User: The target is a lasso peptide biosynthesis PqqD family chaperone from Pseudonocardiaceae.

Target sequence: MTLRLAEHVSLTSTADGAVLLDERTSRFWQLNPTGYTVLRTLLDGGDHDQVVGLLQTSSDVDPSQISADIADVVDQLCAAQLVVRR

Starting binder: SIEELIRQMREGAKDPSFLNLRKGVPYSPRVVRLFLKLVEERRKKRPGKEPFTIEELVEVLEEIEEILANQ

The two are predicted to dock like this:
Amino acid sequence: MTLRLAEHVSLTSTADGAVLLDERTSRFWQLNPTGYTVLRTLLDGGDHDQVVGLLQTSSDVDPSQISADIADVVDQLCAAQLVVRR
Amino acid sequence: SIEELIRQMREGAKDPSFLNLRKGVPYSPRVVRLFLKLVEERRKKRPGKEPFTIEELVEVLEEIEEILANQ
Repeated sequence: MTLRLAEHVSLTSTADGAVLLDERTSRFWQLNPTGYTVLRTLLDGGDHDQVVGLLQTSSDVDPSQISADIADVVDQLCAAQLVVRR
Repeated sequence: SIEELIRQMREGAKDPSFLNLRKGVPYSPRVVRLFLKLVEERRKKRPGKEPFTIEELVEVLEEIEEILANQ
């Protein structure tokens, strides 16, 4: 699975995560630091397992919960039309 | 309002959730375009690759507020 930003979306990284600006709906969206790591890694060509591995090394959260959370946020990003699956 | 966007950004920065995507309220297309323009101008002036602090983004939003007040 690979992701790309929708053409109307801009991503600005911050010290506390990231801001996505959606020019189609004129909306600001915000990712926390973990969310930005997920999105950045997937945009750069990483896969789900690589993201799970990255988050596992920095968290006490169970790997299966991490995997579910990643899937959920990707689904939310897609549903909001902020990203596109390739 | 821009004041509400500032509050939302600060609130998001304090969010203790492990993994979170927060939906903001819609704003005018001009606010979005000005934000993108001013952020790009600030990025060009920065010597490094450091991410923006929330306070730096608040400064951008305050600048937009001033621009719109002078229209």

Reply: All structures and shifts in binding here are computed predictions, with no measurement to confirm them.

User: What do F18S and F35I do to the binder?

Reply: Loop residue F18 rests against target T34, L55, S59, V61 and I66, while F35 in helix 2 meets target L21 and F28. The pair gives a large predicted loss, with no reliable bound structure. Removing rings from two hydrophobic patches is the likely cause, though their effects cannot be separated.

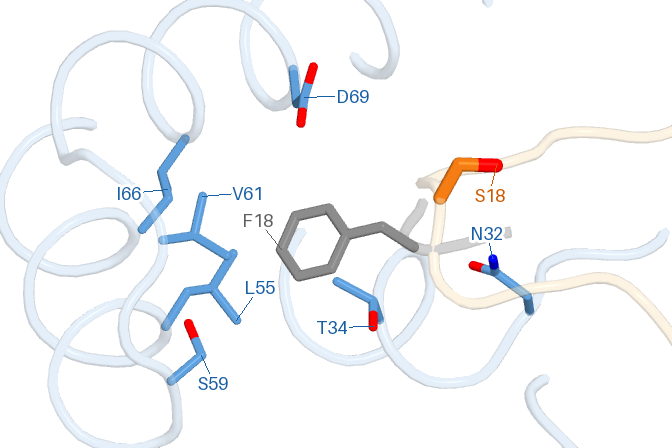
F18S near target T34, L55, V61 and I66, with the old side chain gray, the new one orange and target residues blue. Throughout, dashed lines are the polar contacts of just the one model drawn; the text goes by what most predictions agree on, which may be fewer bonds.

User: What about R43E with I54P?

Reply: R43 in helix 2 grazes target T12, and I54 in helix 3 lies against target D16. A loss is predicted, and the binder's placement becomes uncertain. Proline may disrupt helix 3, but the charge reversal could also contribute.

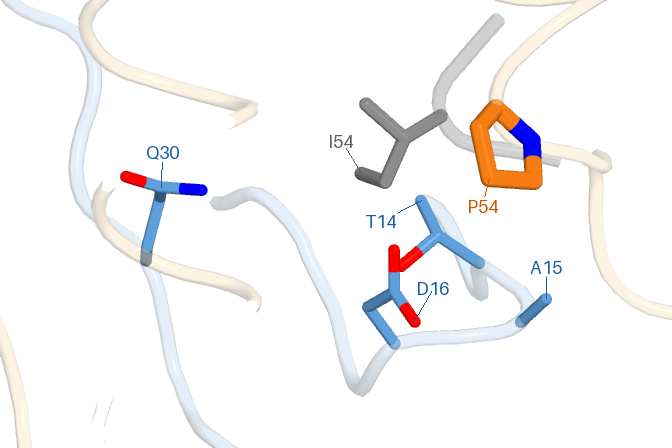
I54P beside target T14, A15, D16 and Q30.

User: And F18Y with N20S?

Reply: F18 occupies the target patch around L55 and V61, and nearby binder N20 hydrogen-bonds through its backbone to target N32. Predicted binding is essentially unchanged, so the starting design remains the parent. S20 keeps the backbone bond. Y18 gives up much of the packing but still touches target V61 and gains a hydrogen bond to target D69, which may compensate.

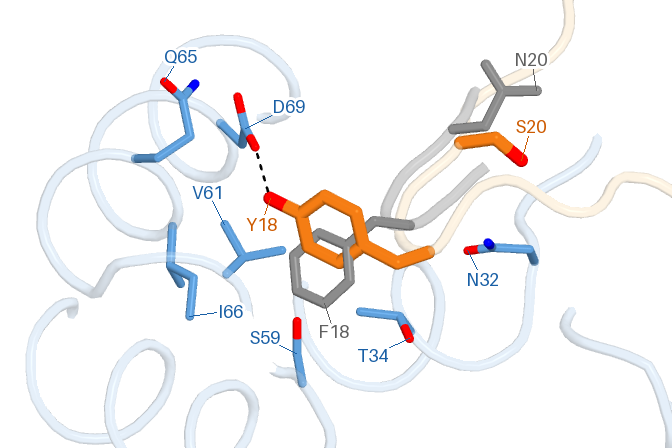
F18Y and N20S with target N32, T34, V61 and D69.

User: How do M9S and F52T fare?

Reply: M9 in helix 1 contacts target V19, F28 and Q30, and loop residue F52 pairs its backbone with target A15. The predicted loss is large, and no dependable complex emerges. Serine probably leaves a hydrophobic surface uncovered, while threonine might unsettle the loop.

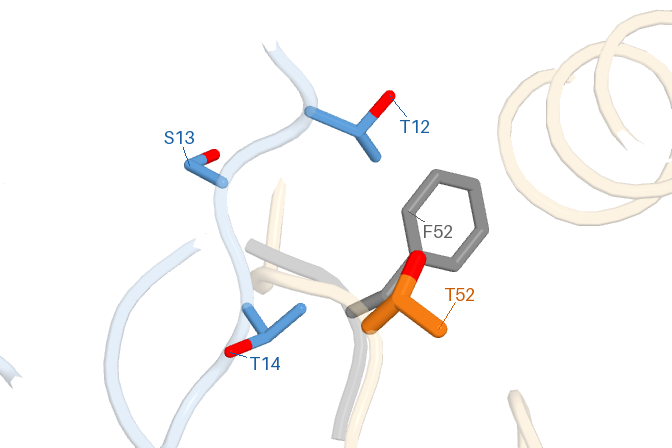
F52T alongside target T12, S13 and T14.

User: What happens with Q8M and L21D?

Reply: Q8 in helix 1 only brushes target Q30, whereas the binder's loop residue L21 nestles among target W29, L31, Q76 and L77. This variant shows a predicted loss. Its contacts are uncertain, but putting a carboxylate in that largely nonpolar site is probably costly.

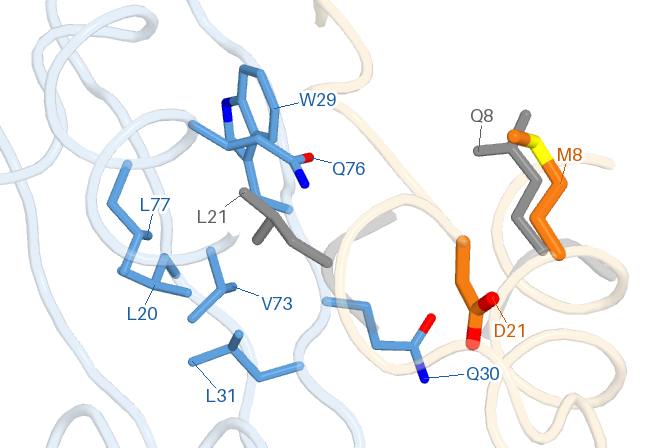
L21D and Q8M laid onto the parent's pose, near target W29, Q30, L31, Q76 and L77.

User: And P26K alone?

Reply: P26, in the binder's long loop, leans on target R27. Predicted binding holds level, and the substitution is not kept. K26 only skims target T25, S26 and R27, but binder V25 gains a backbone bond to target F28, perhaps offsetting lost packing.

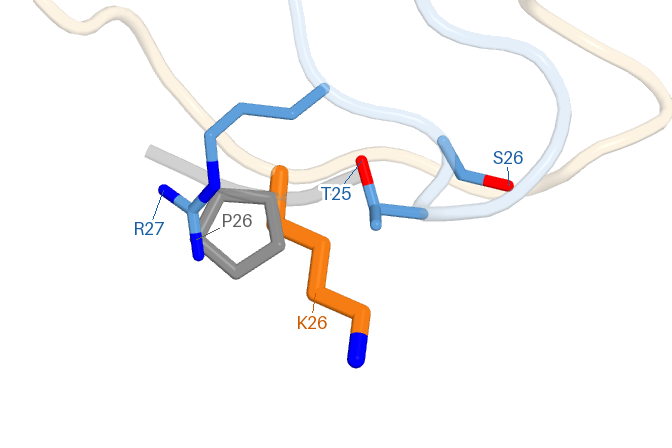
P26K next to target T25, S26 and R27.

User: What do N20K and I54L do?

Reply: N20 pairs its backbone with target N32, and I54 touches target D16. Together the substitutions bring a predicted gain, making this variant the parent. K20 keeps the backbone bond, while L54 hardly reaches target D16. Elsewhere, binder L19 meets target I70, binder L57 meets target T14, and binder F52 adds a backbone bond to target S13. The benefit may come from better overall seating, with neither substitution individually established as the cause.

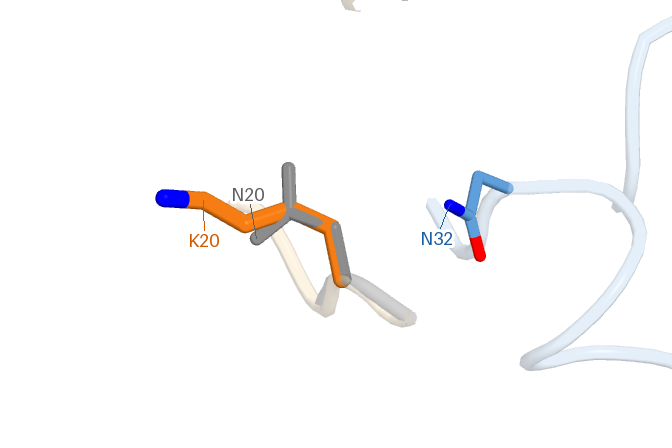
N20K beside target N32.

User: How about M9F with K23P?

Reply: M9 covers target V19 and F28. Loop residue K23 lies against target W29 and R27, close to the latter's positive charge. A gain is predicted, and both substitutions enter the parent. F9 contacts target V19, F28 and Q30, while P23 makes little contact. The backbone bond to target F28 shifts from binder G24 to V25. Broader packing, relief of charge repulsion and a stiffer loop are all plausible contributors.

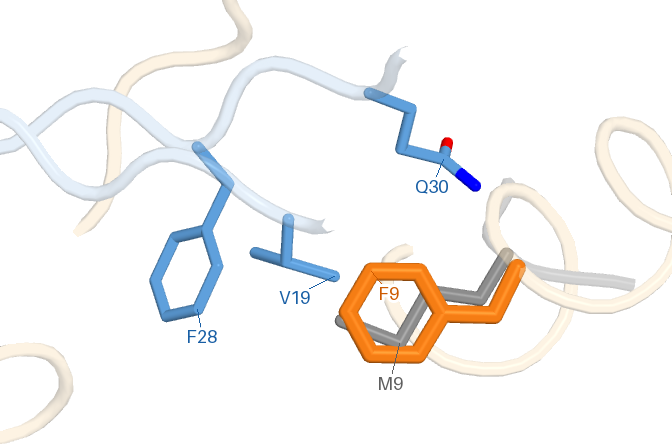
M9F with target V19, F28 and Q30.

User: What does Y27Q do?

Reply: Loop residue Y27 shares a backbone hydrogen bond with target S26 and rests on target F28. The result is a large predicted gain, and this becomes the parent. Q27 preserves both interactions, while binder F9 loses its packing against target F28. These contacts do not explain the improvement.

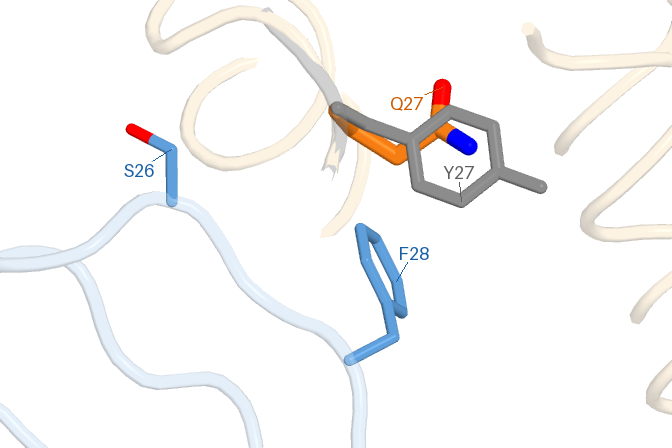
Y27Q near target S26 and F28.

User: And K20E with F35D?

Reply: K20 bonds through its backbone to target N32, and F35 covers target L21 and F28. A large predicted loss follows, leaving no trustworthy bound arrangement. Aspartate probably suits that hydrophobic surface poorly, although E20 may share the blame.

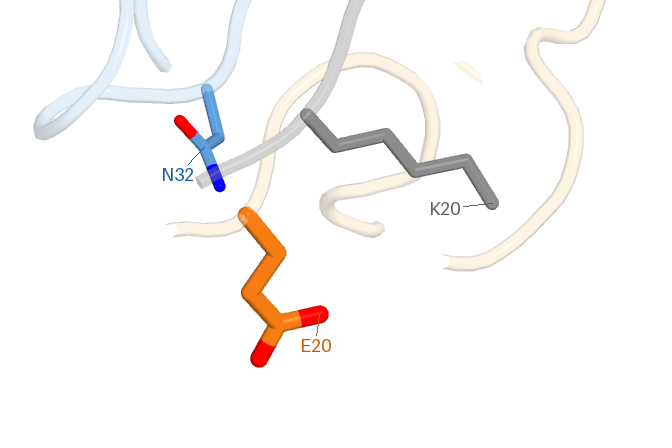
K20E next to target N32.

User: What comes of F18L and R22K?

Reply: F18 spans the target patch from T34 to I66, and loop residue R22 both touches target Q30 and pairs with its backbone. The variant suffers a large predicted loss. Backbone bonds persist at both positions, but L18 packs only against target V61, and K22 loses the packing with target Q30. These conservative substitutions may simply cover too little surface.

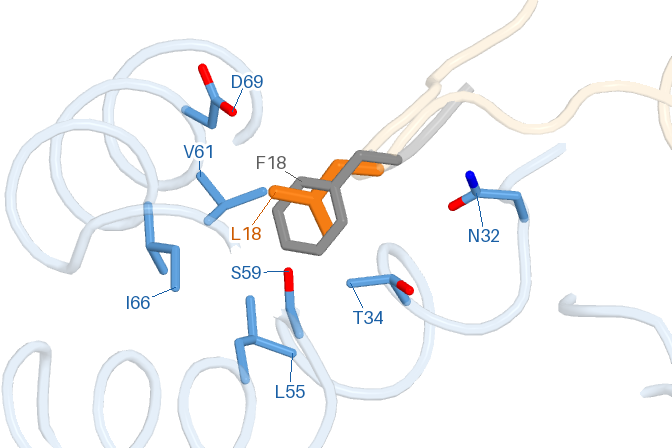
F18L among target T34, L55, S59, V61 and I66.

User: What about Q8N and P23F?

Reply: Q8 lightly contacts target Q30, as P23 does target F28 and W29. Here the prediction is a large loss. N8 remains peripheral, F23 settles against target W29, and the backbone bond to target F28 moves back from binder V25 to G24. Losing proline's restraint on the loop may outweigh the added packing, though N8's part is unresolved.

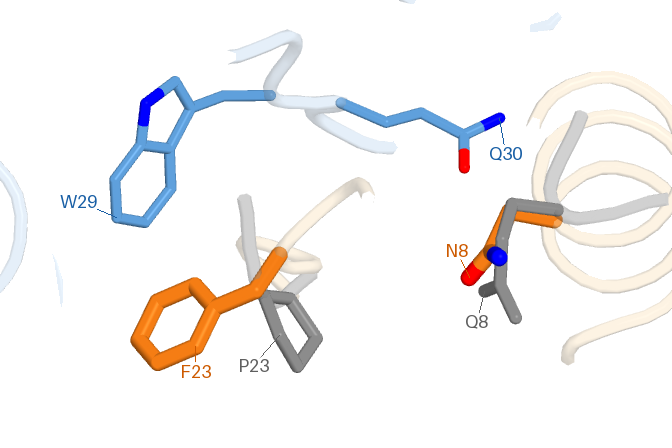
P23F and Q8N with target W29 and Q30.

User: How do L21K and F52Y fare?

Reply: Binder L21 sits among target W29, L31, Q76 and L77, while F52 pairs its backbone with target S13 and A15. The pair produces a large predicted loss. Y52 retains its bonds, but K21 merely grazes target Q76, and binder F18 slips off target S59 and V61. A charge in the leucine's nonpolar site seems the likelier problem, consistent with the L21D variant.

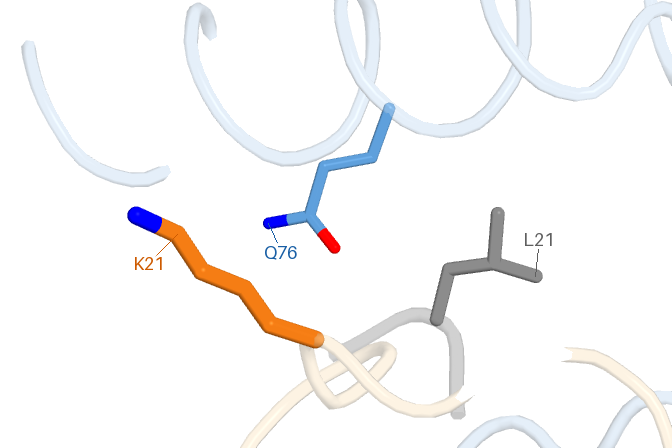
L21K near target Q76, with the parent laid onto the new pose.

User: And F18R alone?

Reply: F18 fills the site lined by target T34, L55, S59, V61 and I66. This single substitution causes a large predicted loss. R18 leaves the site and just brushes target N32, suggesting that a charged side chain cannot stand in for the ring.

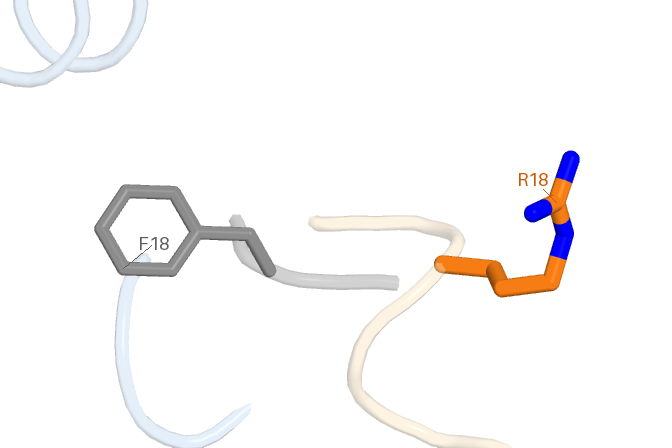
F18R with the parent laid onto the new pose and no target residue close enough to draw.

User: What happens with R22E and L57G?

Reply: R22 lies along target Q30, and L57 in helix 3 touches target T14. A large loss is predicted. E22 keeps its contacts, but G57 has no stable partner, and binder F52 loses its bond to target S13. Glycine may both remove packing and loosen the helix, though the charge reversal could matter too.

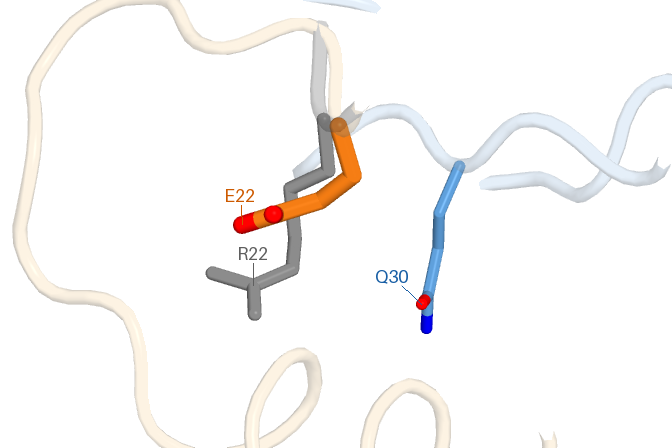
R22E beside target Q30.

User: What does G24E do?

Reply: Loop residue G24 makes only glancing contact with target R27, F28 and W29. The outcome is a large predicted loss. Yet E24 packs against target F28, W29 and Q30, hydrogen-bonds to that Q30, and takes over binder V25's backbone bond to target F28. The added contacts do not explain the loss; glycine may permit a loop shape that glutamate strains.

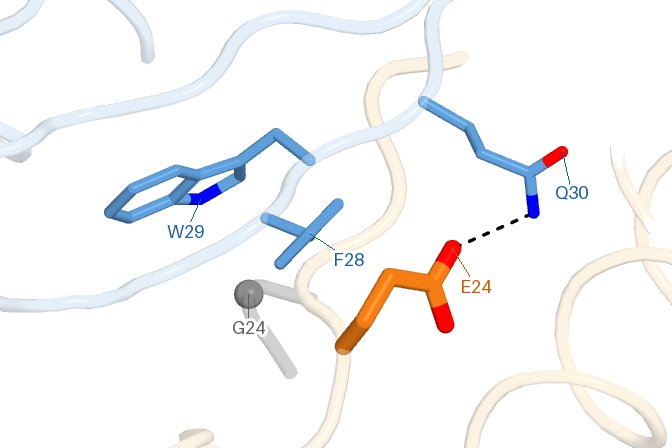
G24E with target F28, W29 and Q30.

User: And V25I with V32L?

Reply: Loop residue V25 pairs its backbone with target F28, and V32 in helix 2 contacts target L21, E23, S26 and F28. No appreciable change is predicted, so the parent stays. Both new residues keep those contacts, suggesting room for slightly larger aliphatic side chains.

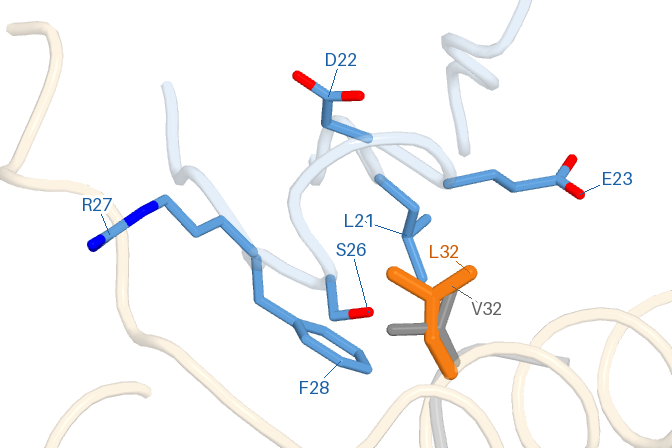
V32L near target L21, E23, S26 and F28.

User: Which design is best overall, and what does this target want?

Reply: The best carries M9F, N20K, K23P, Y27Q and I54L, for a large predicted gain over the start.

Its sequence: SIEELIRQFREGAKDPSFLKLRPGVPQSPRVVRLFLKLVEERRKKRPGKEPFTLEELVEVLEEIEEILANQ

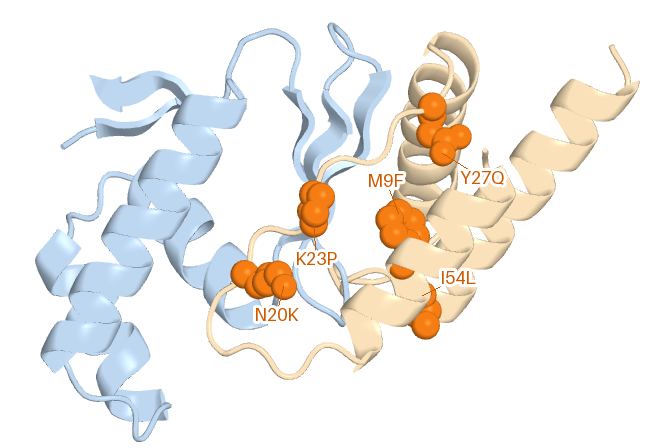
The whole final complex, with the target pale blue, the binder pale orange and side chains that differ from the start as orange spheres.

The predictions favor a binder loop whose backbone at positions 20, 22, 25 and 27 pairs with target N32, Q30, F28 and S26, with binder 52 pairing with target S13 and A15. Hydrophobic side chains appear to anchor it: an aromatic ring at binder 18 and leucines at 19 and 21. Binder F9, F35 and a valine or leucine at 32 cover the target face bearing V19, L21 and F28, while binder L57 meets target T14.

Within the binder loop, the predictions prefer glycine at 24 and glutamine over tyrosine at 27. K20 and P23 are also favored, though, like F9 and L54, only on evidence from paired substitutions. They argue against charges at binder 18, 21 and 35 and glutamate at 24, and more tentatively against shrinking the hydrophobic anchors or putting proline or glycine in helix 3.